# Design review of a minibinder against RsfS

The target was the ribosomal silencing factor RsfS from Acidobacteriota.

Target sequence: MTGAVQAALSKKARDVVVLDLRKTGGFTDYFVIATGGNPRQIQAVADAVKETLKKDFGERPAVAEGVETSEWILLDYFNFVMHVFSPECRAFYALERLWGGAERHDFAEPA

Starting binder sequence: SMRDILDEIERVTEESRTIPEAVRTRIYGYLKMLRHLHEKALERGGEPSVKRMVLANLRSFERYIARGLADNPEQRRALGRLVREAIREIQSN

A model of the two together, with the target as the first chain:
Amino acid sequence: MTGAVQAALSKKARDVVVLDLRKTGGFTDYFVIATGGNPRQIQAVADAVKETLKKDFGERPAVAEGVETSEWILLDYFNFVMHVFSPECRAFYALERLWGGAERHDFAEPA
Amino acid sequence: SMRDILDEIERVTEESRTIPEAVRTRIYGYLKMLRHLHEKALERGGEPSVKRMVLANLRSFERYIARGLADNPEQRRALGRLVREAIREIQSN
């Protein structure tokens, strides 16, 4: 999942967060959550994650969904799930609140 | 209903004595996520994009059951059947 965080930041994703679900009983080890400001950026972030994991680790997502809407893209890699949201969708689904007991790591953009 | 199906998945999981604890924990995580997403779907009146995300998580759950219960075919079939029923439920309306 470190490669997924770096790929998202490389495309200027905002509010990149890792939730460690291992101690809260989640269905995967980690969520990586990022925000793109428009549909094109949301898609670019998801593509960068897929490219990085394929090239550097030989991994492909088991499930990929939401590509055509580009408001919420989900990439399931078994040990972590990547979520790329629009700002409105991120606020609405509130996964960070749902999993609020999880250890949280924020990855801020460089100033 | 989706709620009834998810409740039955939980009951089957709780009552099983052969499901490994790690698998049990993951199943509960899926149920937590699915219940949350289903409630969000109802808030939007069944918005197609929300239903697709519920469906995506159900398919992830289905795949997990097949792998996580590979050595317990009776529980795999029972839970797999319920997850597929949930998939049909969300797709029907």

All structures and binding outcomes here were computed predictions, and none was measured experimentally.

## 1. Phenylalanine in place of Tyr30

With phenylalanine in place of the binder's Tyr30, in helix 2, computed binding stayed about level. Either ring lay against target Phe27, suggesting that the hydroxyl added little. The starting design remained the parent sequence.

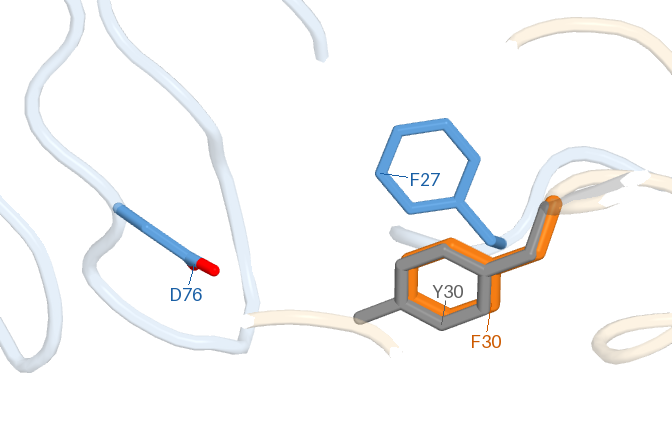
Phenylalanine (orange, new) in place of Tyr30 (gray, old), with target Phe27 and Asp76 (blue). In every panel, a dashed line is a polar contact in that particular model; the text counts only contacts that most of the models share.

## 2. Arginine in place of Ser60

Arginine in place of Ser60, in helix 3, sent computed binding up. Serine had hydrogen-bonded to target Asp76. Arginine formed a salt bridge with that residue, contacted target Phe27 and Phe78, and hydrogen-bonded to Thr28 and the Phe78 backbone. Its length and positive charge probably suited this acidic spot between loops. The candidate became the parent sequence.

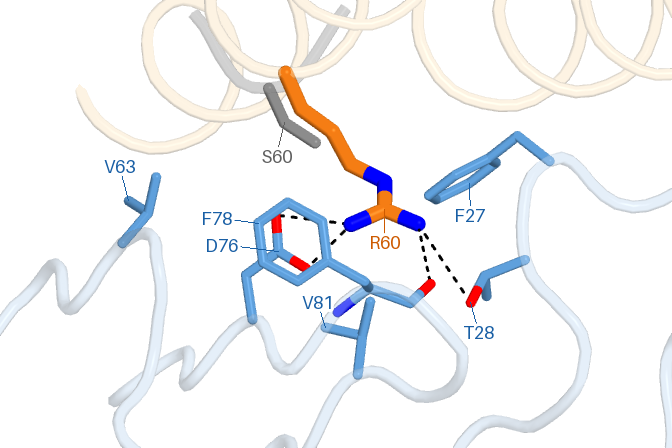
Arginine in place of Ser60, with target Phe27, Thr28, Asp76 and Phe78.

## 3. Histidine in place of Tyr30

Histidine in place of Tyr30 left computed binding essentially unchanged and was not kept. The smaller, more polar ring still met target Phe27, although binder Arg26 lost its hydrogen bond to that residue's backbone.

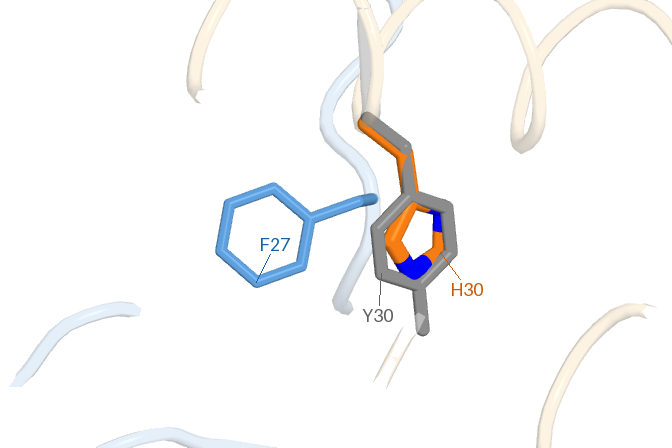
Histidine in place of Tyr30, beside target Phe27.

## 4. Tyrosine in place of Gly46

With tyrosine in place of Gly46, in the loop between helices 2 and 3, computed binding went up. Neither residue touched the target consistently, so the contacts did not explain the gain. Replacing a flexible glycine may have restrained the loop. The mutation was carried forward.

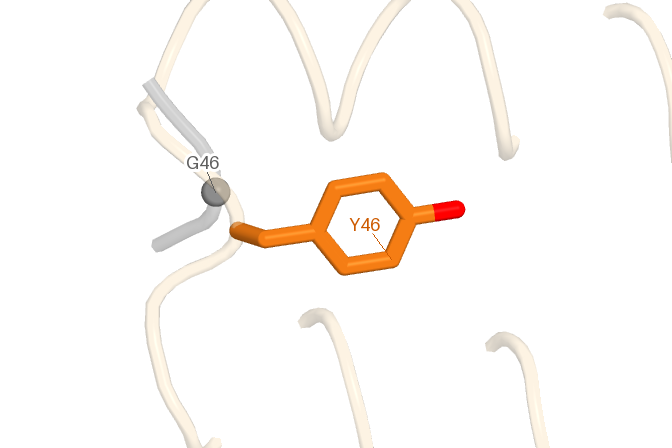
Tyrosine in place of Gly46, with no target residue near enough to show.

## 5. Tyrosine in place of Asn57

This candidate carried tyrosine in place of Asn57, in helix 3, and computed binding went up. Asparagine had only grazed target Phe27 and Leu74, whereas tyrosine settled against both and against His83, to which it also hydrogen-bonded. The ring probably filled a largely hydrophobic space while giving its hydroxyl a partner.

Elsewhere, binder Met33 reached target Trp99 and binder Ser49 hydrogen-bonded to target Trp72. The binder's Arg26 lost hydrogen bonds to the target backbone, and its Leu37 lost touch with Trp72. Tyr57 joined Arg60 and Tyr46 in the parent sequence.

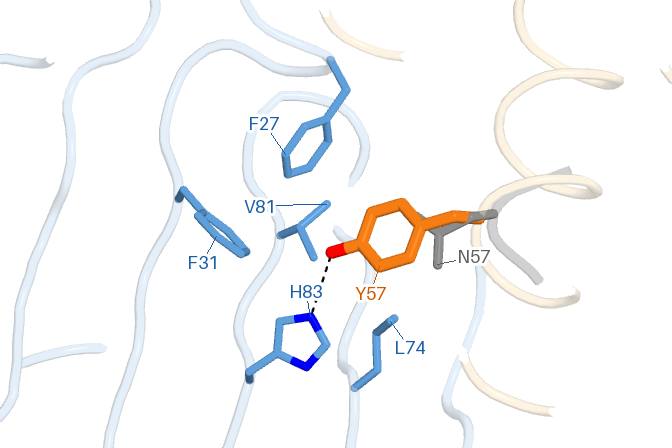
Tyrosine in place of Asn57, with target Phe27, Leu74 and His83.

## 6. Lysine in place of Arg44

Lysine in place of Arg44, in helix 2, made little difference to computed binding. Both long, positive side chains leaned on target Phe92, so arginine's guanidinium group appeared dispensable. The parent sequence stood.

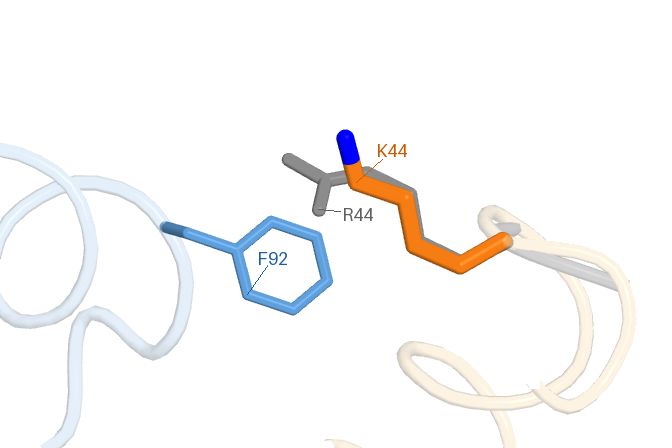
Lysine in place of Arg44, beside target Phe92.

## 7. Methionine in place of Tyr57

Methionine in place of Tyr57 brought computed binding down. It kept the contact with target Phe27 but gave up Leu74 and His83, including the hydrogen bond. Binder Met33 also parted from target Phe31 and Trp99. Hydrophobicity alone seemed insufficient, though the candidate did not separate the ring's contribution from the hydroxyl's. Tyr57 stayed.

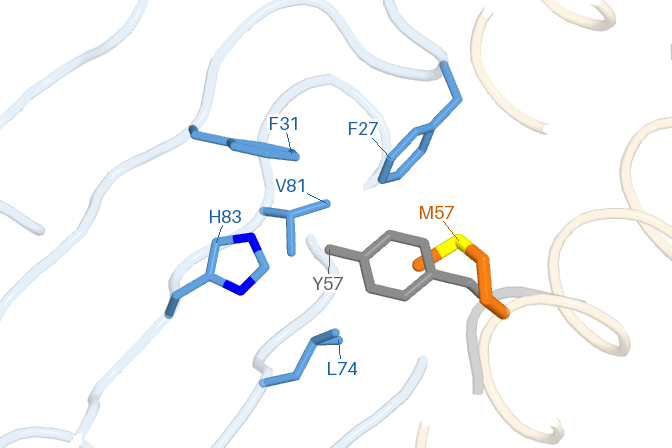
Methionine in place of Tyr57, with target Phe27, Leu74 and His83.

## 8. Tryptophan in place of His36

With tryptophan in place of His36, in helix 2, computed binding held about steady. Tryptophan preserved the hydrogen bond to the backbone of target Tyr93 and the contact with Leu98, and also reached Ala94. The extra surface brought no evident benefit, and His36 was retained.

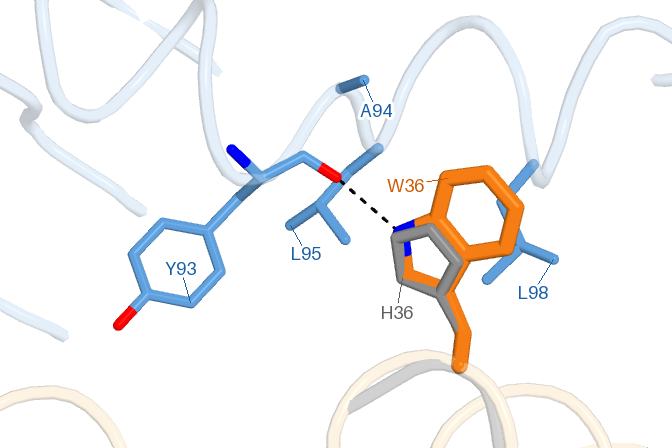
Tryptophan in place of His36, with target Tyr93, Ala94 and Leu98.

## 9. Glutamine in place of Lys32

Glutamine in place of Lys32, in helix 2, hardly moved computed binding and was set aside. It still rested against target Leu98 and Trp99 but lacked lysine's hydrogen bond to the Leu98 backbone. That bond may have mattered little, or a new salt bridge between binder Arg52 and target Glu65 may have compensated.

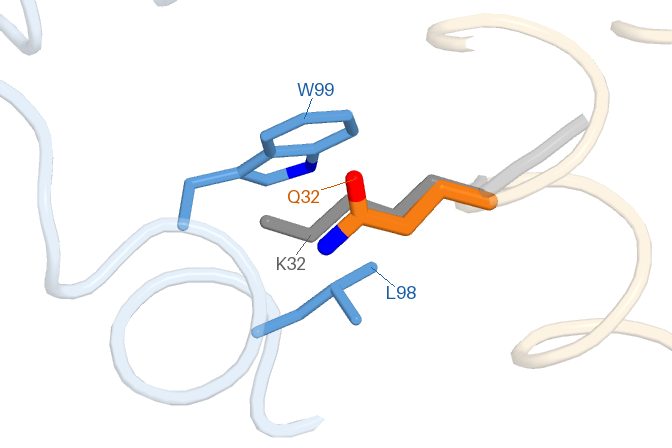
Glutamine in place of Lys32, with target Leu98 and Trp99.

## 10. Tyrosine in place of Met33

With tyrosine in place of Met33, in helix 2, computed binding went down. Methionine had nestled among target Phe27, Phe31, Leu95 and Trp99. Tyrosine lost Phe31 while adding Leu98 and a hydrogen bond to target His83, and binder Arg60 lost contact with target Val81. The rigid ring may have fitted this pocket less well than a flexible chain. Met33 was kept.

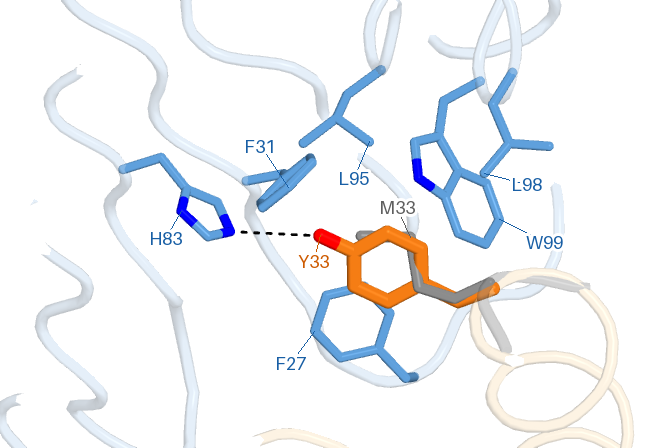
Tyrosine in place of Met33, with target Phe27, Phe31, His83, Leu95, Leu98 and Trp99.

## 11. Leucine in place of Tyr28

Leucine in place of the binder's Tyr28, in helix 2, gave much the same computed binding. Neither side chain made lasting contact with the target, consistent with a position outside the interface. The parent sequence was unchanged.

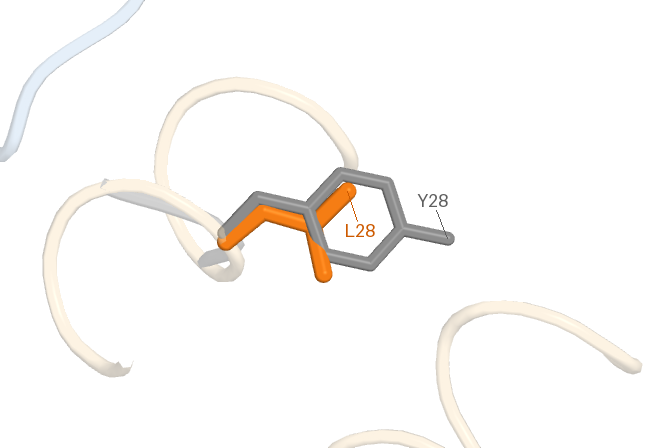
Leucine in place of Tyr28, with no target residue near enough to show.

## 12. Isoleucine in place of Lys32

Isoleucine in place of Lys32 left computed binding about where it was and was not adopted. Like glutamine, it maintained contact with target Leu98 and Trp99 without the backbone hydrogen bond. Together, these candidates suggested that neither that bond nor the positive charge was essential.

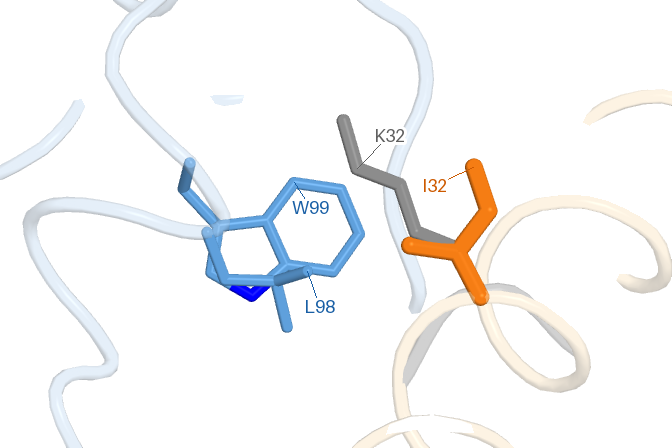
Isoleucine in place of Lys32, with target Leu98 and Trp99.

## 13. Arginine in place of Tyr30

Arginine in place of Tyr30 took computed binding down and was dropped. Contact with target Phe27 persisted, but other interactions shifted. Binder Arg26 gained a hydrogen bond to the Phe27 backbone as binder Arg60 lost one, binder Val50 left target Tyr93, and binder Arg52 lost its salt bridge to target Glu68. Since phenylalanine and histidine had been tolerated in earlier parent sequences, the position probably preferred a ring to a long, charged chain.

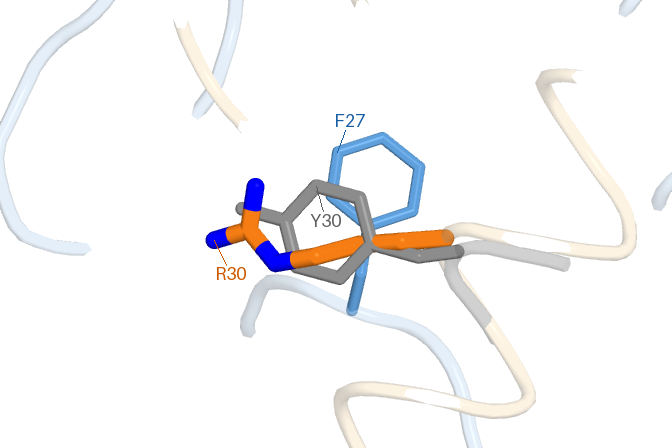
Arginine in place of Tyr30, beside target Phe27.

## 14. Glutamine in place of Met33

With glutamine in place of Met33, computed binding was roughly unchanged. Of methionine's nonpolar contacts only target Phe27 survived, but the amide hydrogen-bonded to target Trp99. Set beside the tyrosine result, this suggested that size and flexibility mattered more here than strict hydrophobicity. The parent sequence kept methionine.

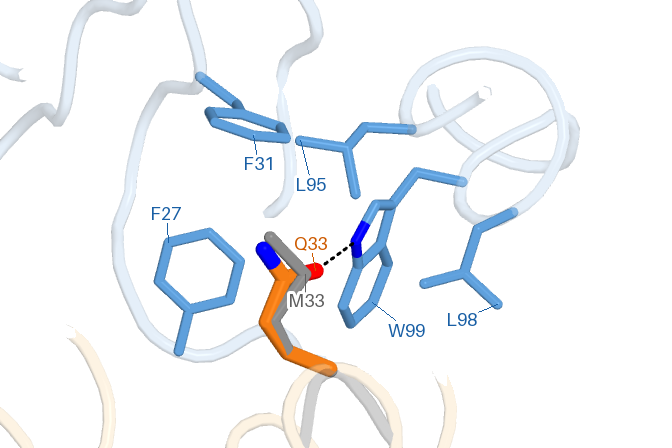
Glutamine in place of Met33, with target Phe27, Phe31, Leu95 and Trp99.

## 15. Alanine in place of Glu43

Alanine in place of Glu43, in helix 2, had no clear effect on computed binding. Glutamate had merely brushed target Phe92 and alanine made no stable contact, so there was apparently little to lose. The mutation was not carried forward.

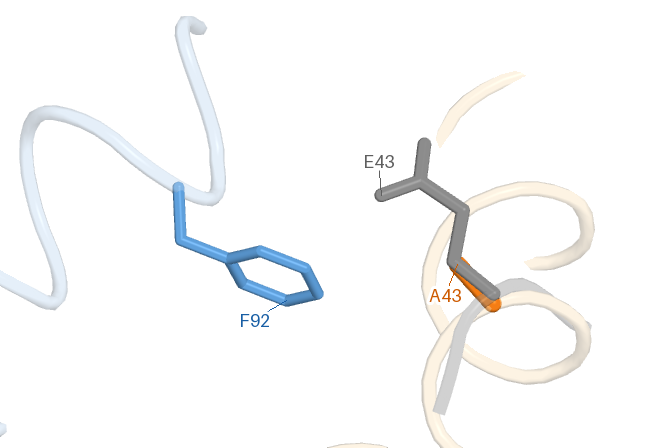
Alanine in place of Glu43, with target Phe92.

## 16. Serine in place of Val50

Serine in place of Val50, in helix 3, kept computed binding about level. Valine had sat against target Phe92 and Tyr93, while serine only skimmed Tyr93. Closer contact between binder Glu43 and target Phe92 may have offset the loss. Val50 remained.

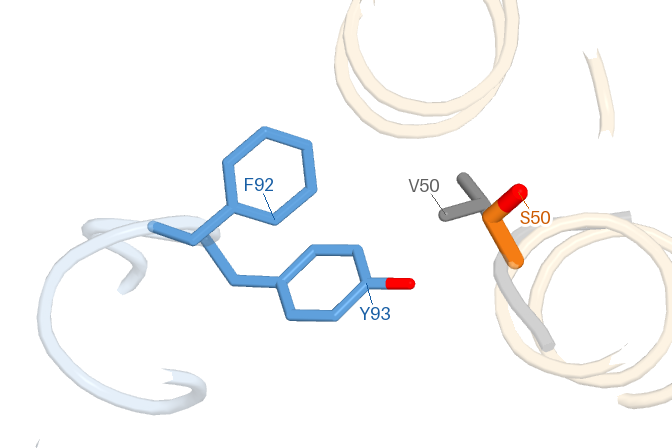
Serine in place of Val50, with target Phe92 and Tyr93.

## 17. Aspartate in place of Ala56

With aspartate in place of Ala56, in helix 3, computed binding went down. Alanine had made only glancing contact with target Glu65 and Leu74. Aspartate pressed a negative charge against Glu65, and binder Arg52 lost its salt bridge to target Glu68. Repulsion from this acidic patch was the likely cause, and Ala56 stayed.

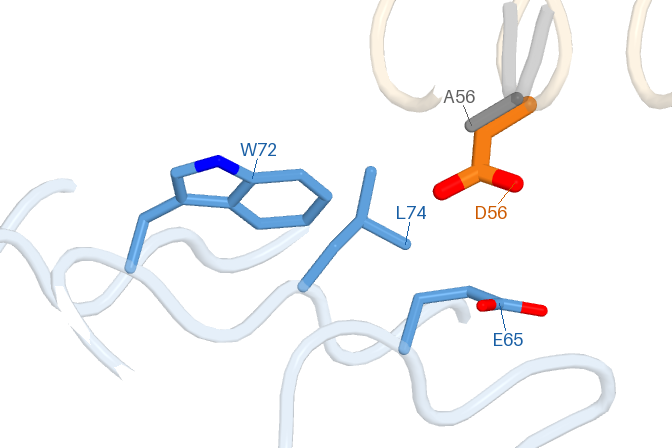
Aspartate in place of Ala56, with target Glu65, Trp72 and Leu74.

## The resulting design

The best design was candidate 5, with tyrosine in place of Gly46, tyrosine in place of Asn57 and arginine in place of Ser60. Its computed binding was far above that of the starting design, and its interface was predicted with confidence.

Final binder sequence: SMRDILDEIERVTEESRTIPEAVRTRIYGYLKMLRHLHEKALERGYEPSVKRMVLAYLRRFERYIARGLADNPEQRRALGRLVREAIREIQSN

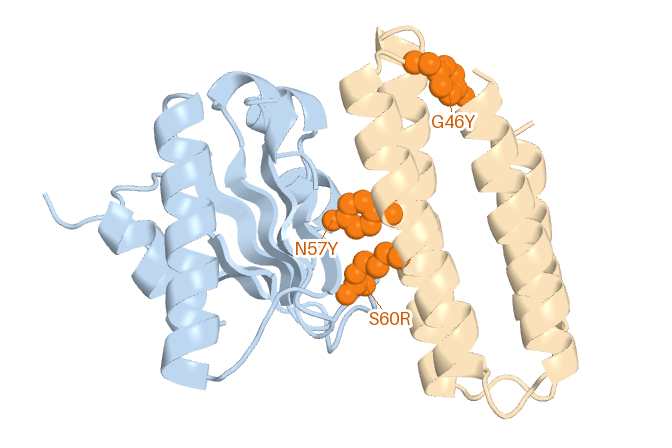
The final complex, with the target pale blue, the binder pale orange and the mutated side chains as orange spheres.

## What the predictions favored

The predictions favored two helices covering the target's hydrophobic surface, with positive side chains meeting its acidic residues. The clearest preferences were on binder helix 3: tyrosine at 57, to reach target Phe27, Leu74 and His83, and arginine at 60, to pair with target Asp76 and the nearby backbone. Binder Arg26, Arg52 and Arg63 added salt bridges to target Asp29, Glu68 and Asp76, respectively, while binder Lys40 and Met53 covered the aromatic patch around target Tyr93, though none of these was varied.

On helix 2, the predictions favored a ring at 30 and a flexible, unbranched side chain at 33. Binder positions 28, 32, 36, 43, 44 and 50 tolerated the mutations tried without benefit, and tyrosine was preferred to glycine at loop position 46 despite making no lasting contact. The choices to avoid, because computed binding went down, were arginine at 30, tyrosine at 33, methionine at 57 and aspartate at 56 beside target Glu65.